# A two-helix contact surface on a NadR/Ttd14 AAA domain

A tyrosine on one of the target's helices stands out in this site, offering a binder both an aromatic ring to lean against and a hydroxyl for hydrogen bonding. The target is a NadR/Ttd14 AAA domain-containing protein from Eubacteriales, and the binder is a 64-residue minibinder. All structures here are computational predictions, and each outcome is a computed assessment of their interface, not a measurement.

Target sequence: MNKKIIVIEGYLASGKSTFAVQLSKTLTIPYLIKDTFKIALCSSLSIADRYESSRFSAVTFDAMMYVTERLMETGYPFIIEGNFAPAGIKKTDESSVIKTLIHKYDYTPLTFQFMGDTQVLHQRFIERENTLERGQVNKMGFIPSYSEFDKWCHNLDMFHIGGKIIKVDTTNFSTVDFTGYFNTASLFINS

Starting binder: MSEKLFKEALMLLIEVYDRKSGNPEIMKALDELIKELVFRFNTGSLSAEKAEEIKKKARELLER

The two are predicted to dock like this:
């Protein structure tokens, strides 16, 4: 068994999900995207749960971790992608939960940490609000100000699960060495 | 191709998790379906037929 996990995390609107899908195709391994769980749960959850943003986020994360643990029981490599929040007043540090599972099942992590100029990413986020592919619960609220968006992005800098971390700055997609990142991931999976 | 089949089946299994988590027998069956889905995807044996079989079993669990 090759107990390897690739974690793709970081800033909103930074291109994480596209990278996860393309990496899954390249490596022929499954992926889990946190927004997939939100969409499935939105179709199942009551209106009251949707209005409790932090509770809905916790329910979404719990479901994702249930499936993640089932995948880890197989011993096969896989990808997870999401915005994994730090500890808050009424919430557990999500990276610590992921780290606990990694240790329990003896997985080795590689993290791609997506980042960039948050002014550029904020504009990208605004433009994407007109698509219905992901984040429908997030669209039920207001478009965040730049200040709110920037604060949320930098809170995600607190993610830590051990292992190798690769920072991916996507401020300008045309200058990103995606081929280099795919090769790094391929070497990791095959080591 | 097989990523789409994997994602579609997985979404239905998440619905089983959400709606049936109080029933241990259903959750045990769900665990086996998740493992089968991952095994077939990783080994290149997740055909449209197999994905539909997994989805059918998931729908049966939702009906119980």
């Amino acid at each position: 068994m090759n107990k390897k996990i690739i974690v793709i995390e970081g800033y909103l609107a930074s291109g994480k999900s596209t990278f996860a899908v393309q990496l899954s195709k390249t490596l022929t391994i499954p992926y889990l995207i946190k927004d997939t769980f939100k969409i499935a749960l939105c179709s199942s959850l009551s209106i009251a749960d949707r209005y409790e943003s932090s509770r809905f986020s916790a329910v979404t994360f719990d479901a994702m971790m249930y499936v993640t643990e089932r995948l880890m029981e197989t011993g096969y490599p896989f990808i997870i992608e999401g915005n994994f929040a730090p500890a808050g007043i009424k919430k557990t540090d999500e990276s610590s939960v992921i780290k606990t599972l990694i240790h329990k099942y003896d997985y080795t992590p590689l993290t791609f940490q997506f980042m960039g100029d948050t002014q550029v990413l904020h504009q990208r986020f605004i433009e994407r609000e007109n698509t219905l592919e992901r984040g429908q619960v997030n669209k039920m609220g207001f478009i965040p100000s730049y200040s709110e968006f920037d604060k949320w992005c930098h809170n995600l800098d607190m993610f830590h699960i051990g292992g190798k971390i690769i920072k991916v700055d996507t401020t300008n997609f045309s200058t990103v060495d995606f081929t280099g990142y795919f090769n790094t991931a391929s070497l990791f999976i095959n080591s | 191709m097989s990523e789409k089949l994997f994602k579609e089946a997985l979404m239905l299994l998440i619905e089983v998790y959400d709606r049936k988590s109080g029933n241990p027998e259903i959750m045990k069956a769900l665990d086996e379906l998740i493992k089968e889905l991952v095994f077939r995807f990783n080994t290149g044996s997740l055909s449209a037929e197999k994905a539909e079989e997994i989805k059918k079993k998931a729908r049966e669990l939702l009906e119980r």

That tyrosine, target Tyr66, initially meets Tyr17 from the binder's first helix and Met27 and Asp31 from its second. The first helix also runs along target Tyr31, Leu32 and the stretch from Thr36 to Leu41, while the second reaches from target Arg70 to the loops bearing Tyr76 and Pro30. Each design is made from, and compared with, the best design so far.

## The Leu41 edge and the Leu71 cluster

The first design puts glutamate in place of binder Asp18, and the modelled interface deteriorates sharply. Asp18, on the first helix, rests against target Leu41, whereas the variant cannot be placed reliably on the target. Since the charge is unchanged, the extra length may be the difficulty.

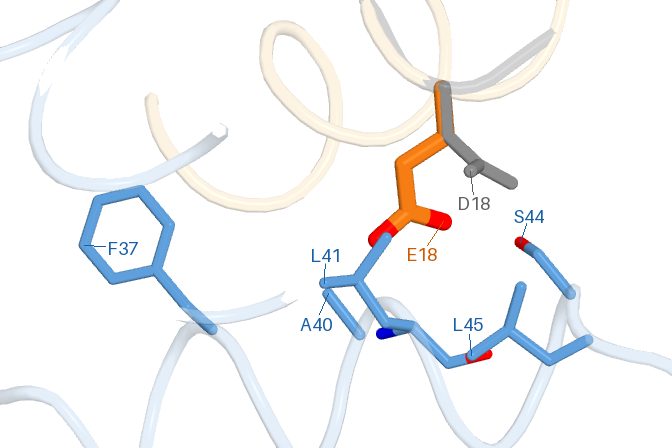
Glutamate (orange) in place of binder Asp18 (gray), overlaid on the earlier pose near target Leu41 and Ser44 (blue). Dashes in these pictures mark polar contacts in a single prediction; the text counts only contacts that most of the models share.

With methionine in place of Val38, on the binder's second helix, predicted binding is much stronger. Valine reaches only target Leu71, while methionine also touches Pro30, Thr74, Tyr76 and Phe78. Its long, flexible, nonpolar side chain probably fills a hollow that valine leaves open. Elsewhere, binder Leu10 moves from target Leu32 to Val67, and some peripheral packing is lost. Met38 is carried forward.

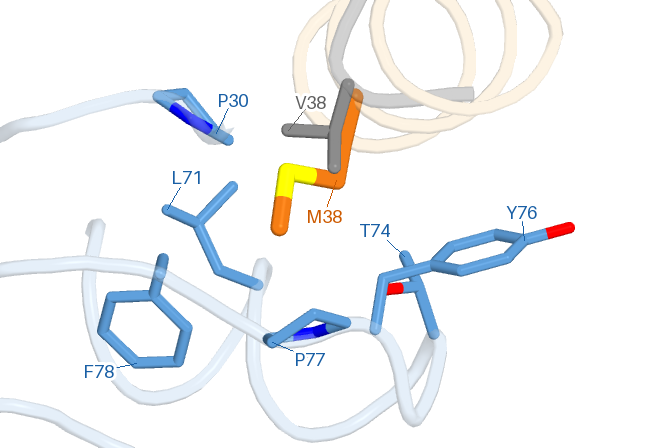
Methionine in place of binder Val38, among target Pro30, Leu71, Thr74, Tyr76 and Phe78.

The next design combines proline in place of binder Tyr17, tyrosine in place of Asp18 and valine in place of Ile34. Predicted binding is far weaker, and no dependable pose emerges. The original residues meet, respectively, target Ala63 and Tyr66, Leu41 and Ser44 (the latter through a hydrogen bond), and Val67 and Arg70. Proline could disrupt the first helix, but the substitutions cannot be judged separately.

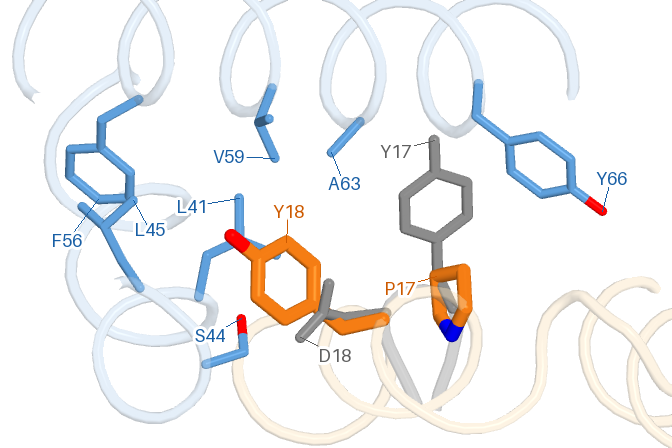
Proline and tyrosine in place of binder Tyr17 and Asp18, overlaid on the earlier pose near target Leu41, Ser44, Ala63 and Tyr66.

## Along the binder's first helix

Isoleucine in place of binder Leu10 improves the modelled interface. Both isomers touch target Val67, and the only added contact is binder Asp31 settling against target Tyr66. Branching nearer the backbone may give a better fit, although the contacts do not really explain the gain. Ile10 joins Met38 in the best design so far.

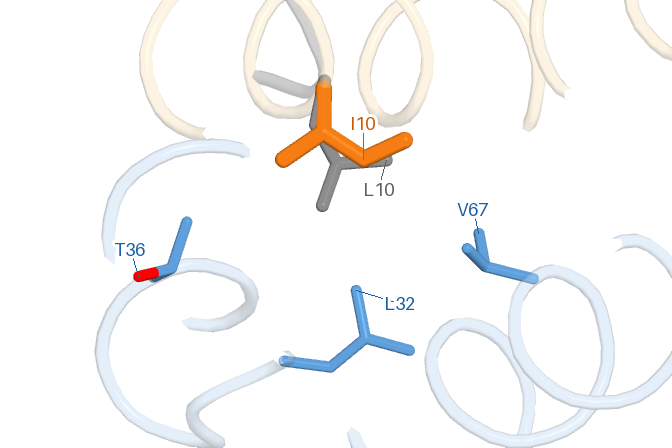
Isoleucine in place of binder Leu10, beside target Leu32, Thr36 and Val67.

Aspartate in place of binder Tyr17 weakens predicted binding greatly. The tyrosine lies against target Ala63 and Tyr66; with aspartate, the binder's position becomes uncertain. A short, charged group probably covers this surface poorly and may also be repelled by nearby target Asp62.

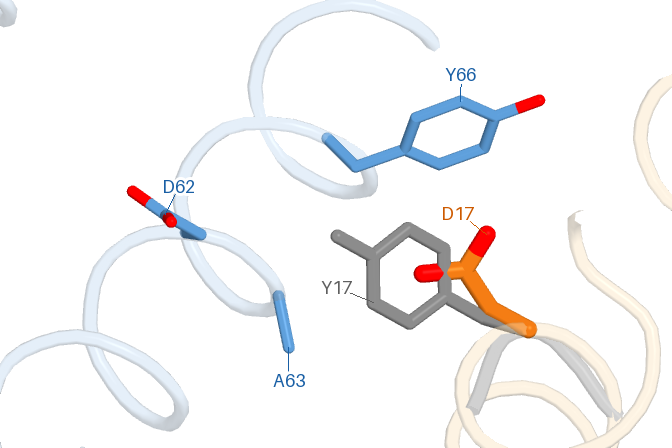
Aspartate in place of binder Tyr17, overlaid on the earlier pose near target Asp62, Ala63 and Tyr66.

When the binder takes alanine in place of Glu3, tyrosine in place of Ile14 and arginine in place of Asp18, the modelled interface deteriorates severely. No convincing complex is predicted. Glu3 ordinarily meets target Lys25 and Tyr31, and Ile14 nestles against target Phe37, Ala40 and Leu41. Larger side chains at binder positions 14 and 18 might crowd the Leu41 region, though neither is isolated here.

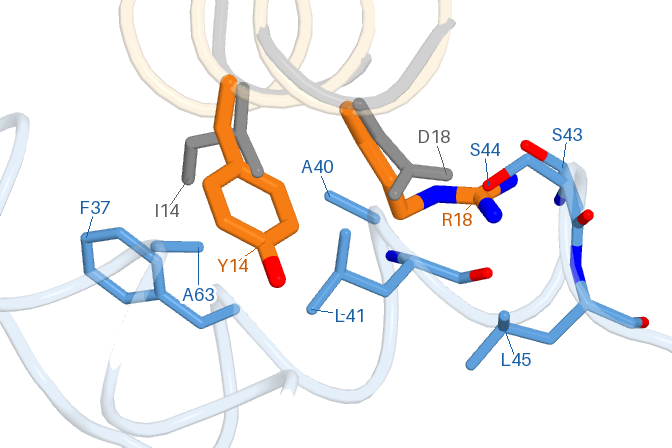
Tyrosine and arginine in place of binder Ile14 and Asp18, overlaid on the earlier pose near target Phe37, Ala40, Leu41 and Ser44.

Arginine in place of binder Lys7, tryptophan in place of Tyr17 and threonine in place of Arg19 together leave predicted binding about the same. Position 7 trades target Thr36 for a hydrogen bond with Tyr31. The tryptophan keeps target Ala63 and Tyr66 and extends to Leu41 and Asp62, while position 19 makes no lasting contact in either form. Binder Ile10 loses target Val67, which may offset the additions. These substitutions are not kept.

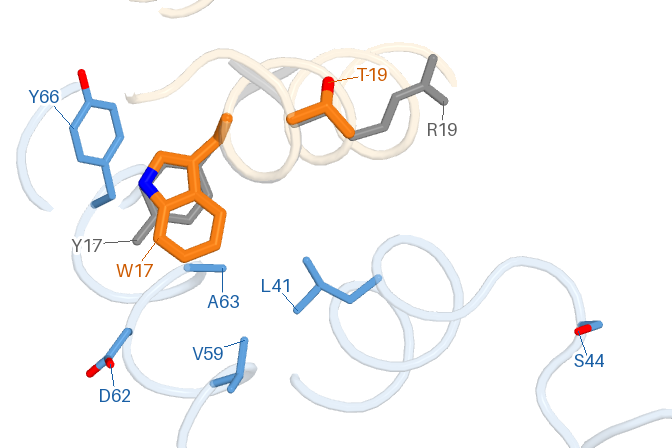
Tryptophan and threonine in place of binder Tyr17 and Arg19, with target Leu41, Asp62, Ala63 and Tyr66.

## Around Pro30 and the Thr36 helix

The modelled interface is essentially unchanged by methionine in place of Phe41, on the binder's second helix. Either side chain covers target Thr28, Ile29 and Pro30, and binder Phe6 gains a contact with target Leu32. This loop appears to accept a long nonpolar group with or without a ring. Phe41 stays.

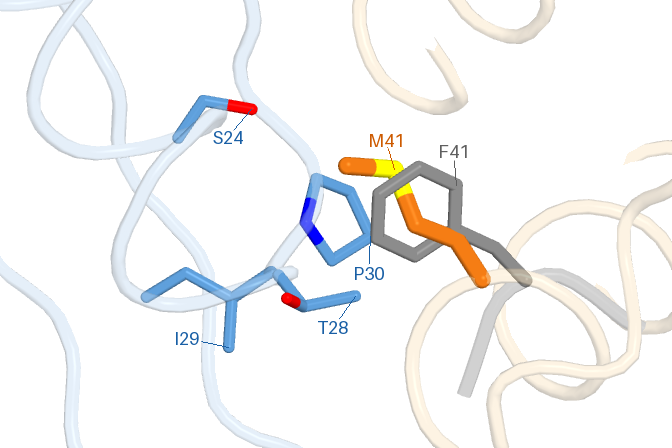
Methionine in place of binder Phe41, beside target Thr28, Ile29 and Pro30.

With histidine in place of binder Glu3, tyrosine in place of Met11 and alanine in place of Tyr17, predicted binding is weaker. The histidine keeps target Lys25 but loses Tyr31, the tyrosine holds Thr36 and exchanges Ile39 for Phe37, and the alanine still meets Ala63 and Tyr66. The binder shifts as a whole, its Ile14 leaving target Ala40 and Leu41 for Val67 and its Asp18 leaving Leu41 for Ala63. Redistributing bulk along the helix may unseat it, but no single substitution can be blamed.

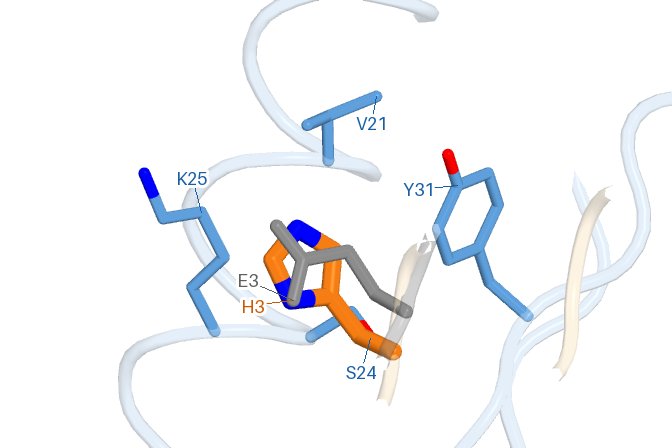
Histidine in place of binder Glu3, near target Lys25 and Tyr31.

Another design has glycine in place of binder Phe6, histidine in place of Ile10 and leucine in place of Met11. Its modelled interface deteriorates drastically, with no trustworthy placement on the target. Previously, these positions meet target Pro30, Val67, and Thr36 with Ile39, respectively. Glycine removes a ring and tends to loosen a helix, while histidine brings polarity to a nonpolar patch, so either could contribute.

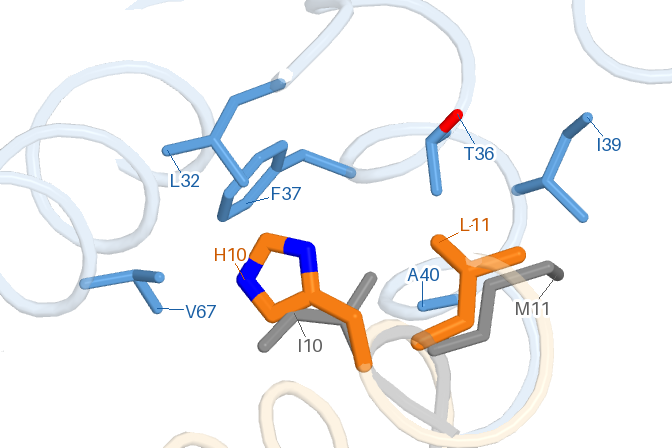
Histidine and leucine in place of binder Ile10 and Met11, overlaid on the earlier pose near target Thr36, Ile39 and Val67.

Predicted binding is far weaker with arginine in place of binder Met38. The methionine sits among target Pro30, Leu71, Thr74, Tyr76 and Phe78, and the arginine variant finds no reliable pose. Arginine is also long and flexible, so the likely cost is burying its charge in a largely nonpolar hollow.

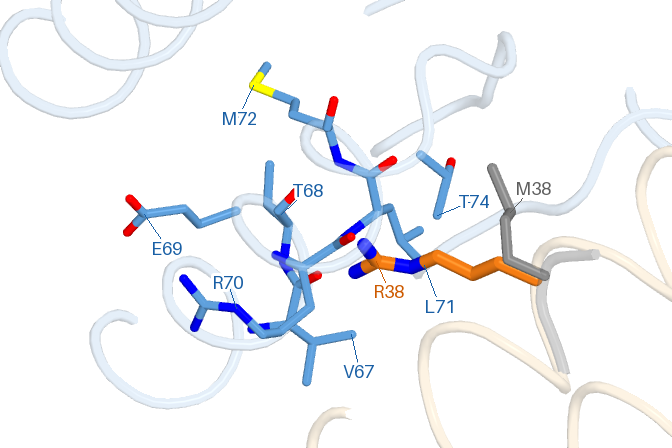
Arginine in place of binder Met38, overlaid on the earlier pose near target Arg70, Leu71 and Thr74.

Aspartate in place of binder Met1, asparagine in place of Lys7 and leucine in place of Met11 jointly improve the modelled interface. The aspartate, at the previously unengaged N-terminus, just grazes target Lys25, whose charge it complements. Position 7 turns from target Thr36 to Tyr31, and the leucine keeps Thr36 while exchanging Ile39 for Phe37 and Ala40. Binder Ile10 moves from target Val67 to Leu32 and Phe37. The first helix may be better seated, though the credit belongs to the set, and all three substitutions are carried forward.

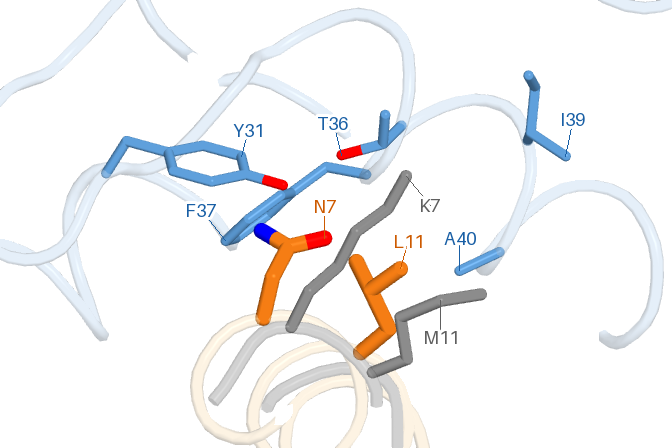
Asparagine and leucine in place of binder Lys7 and Met11, with target Tyr31, Thr36, Phe37 and Ala40.

## The Tyr76 loop and the Phe37 patch

Alanine in place of Asn42, on the binder's second helix, makes no appreciable difference to predicted binding. Both residues touch target Tyr76, suggesting that the amide adds little. Asn42 is retained.

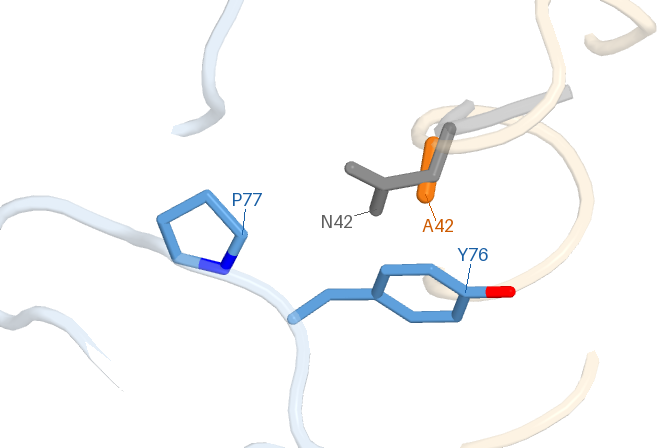
Alanine in place of binder Asn42, beside target Tyr76 and Pro77.

Restoring methionine in place of binder Leu11 leaves the modelled interface much as it is. Methionine keeps target Thr36 and Ala40 and reaches Ile39 instead of Phe37, which binder Ile10 also loses. Leu11 stays, but it seems not to account for the earlier joint gain, which more probably involves binder Asp1, Asn7 or both.

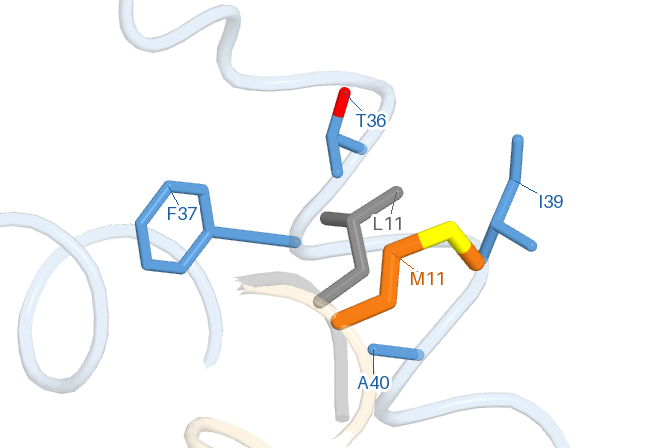
Methionine in place of binder Leu11, with target Thr36, Phe37, Ile39 and Ala40.

A design with valine in place of binder Ile14, tryptophan in place of Met38 and leucine in place of Phe41 has much weaker predicted binding. The tryptophan keeps the methionine's partners and adds a hydrogen bond to target Thr74. However, the valine loses target Ala40, the leucine loses Thr28 and Ile29, and binder Glu3, Phe6 and Ile10 each give up a contact. The smaller side chains may leave gaps, or the rigid tryptophan may push the surfaces apart.

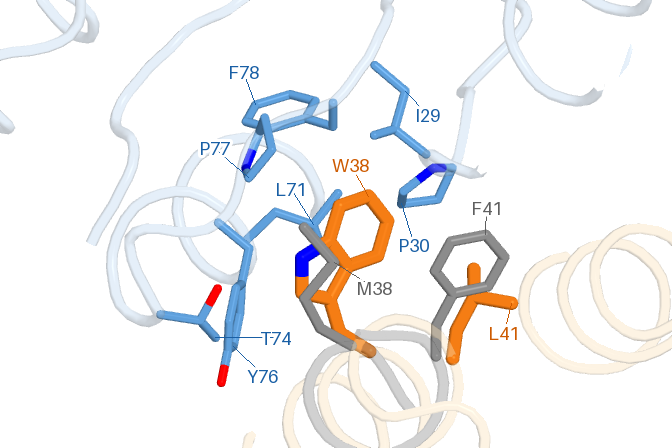
Tryptophan and leucine in place of binder Met38 and Phe41, near target Ile29, Pro30, Leu71, Thr74 and Tyr76.

The modelled interface deteriorates markedly with proline in place of binder Phe41. Proline makes no persistent contact, giving up target Thr28, Ile29 and Pro30. Binder Phe6, Ile10 and Leu11 also lose target Leu71, Leu32 and Phe37, respectively. Since methionine is tolerated here, the cause is probably lost reach, a distorted helix or both.

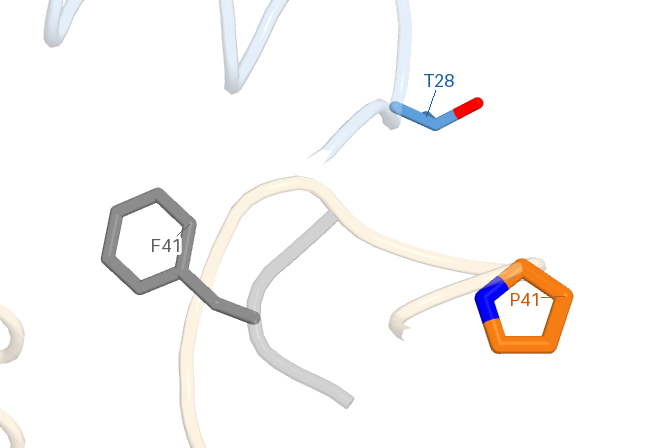
Proline in place of binder Phe41 near target Thr28, with the earlier binder overlaid on the new pose.

Aspartate in place of binder Ile10 weakens predicted binding. Isoleucine rests against target Leu32 and Phe37, whereas aspartate only brushes these and Val67, and neighbouring binder Leu11 loses Phe37 too. A carboxylate presumably gives up favourable contact with water here without finding a polar partner.

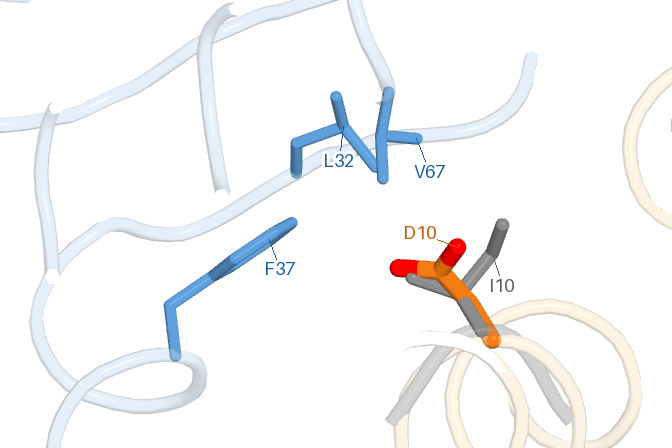
Aspartate in place of binder Ile10, among target Leu32, Phe37 and Val67.

## What the target asks of a binder

The best design overall carries Asp1, Asn7, Ile10, Leu11 and Met38. Its interface is confidently modelled, and its predicted binding is much stronger than that of the starting design.

Final binder: DSEKLFNEAILLLIEVYDRKSGNPEIMKALDELIKELMFRFNTGSLSAEKAEEIKKKARELLER

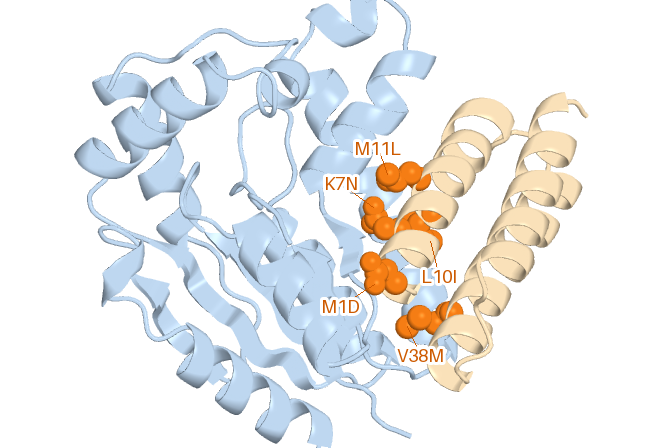
The final complex, with the target pale blue, the binder pale orange and the side chains that differ from the start as orange spheres.

The predictions favor a nonpolar core spanning both binder helices. At binder position 38 they favor methionine, long and uncharged, in the hollow around target Leu71, Tyr76 and Phe78. They prefer isoleucine at position 10, against target Leu32 and Phe37, with leucine or methionine at 11 and phenylalanine or methionine at 41, over the target's Pro30 loop. Binder Phe6 and Ile14 extend this core, although neither is varied alone.

Toward the edges, the predictions favor an aromatic residue at binder position 17, against target Tyr66, and the short aspartate at 18, by target Leu41 and Ser44. Binder Asp1 and Asn7 are supported only as part of a set, and position 42 accepts alanine as readily as asparagine. The hydrogen bond from binder Asp31 to target Tyr66 and the salt bridge from binder Lys35 to target Glu73 appear in both the starting and final models, but their worth is untested.

The substitutions to avoid, on these predictions, are aspartate at binder positions 10 and 17, arginine at 38, proline at 41 and a longer side chain at 18, even one of the same charge.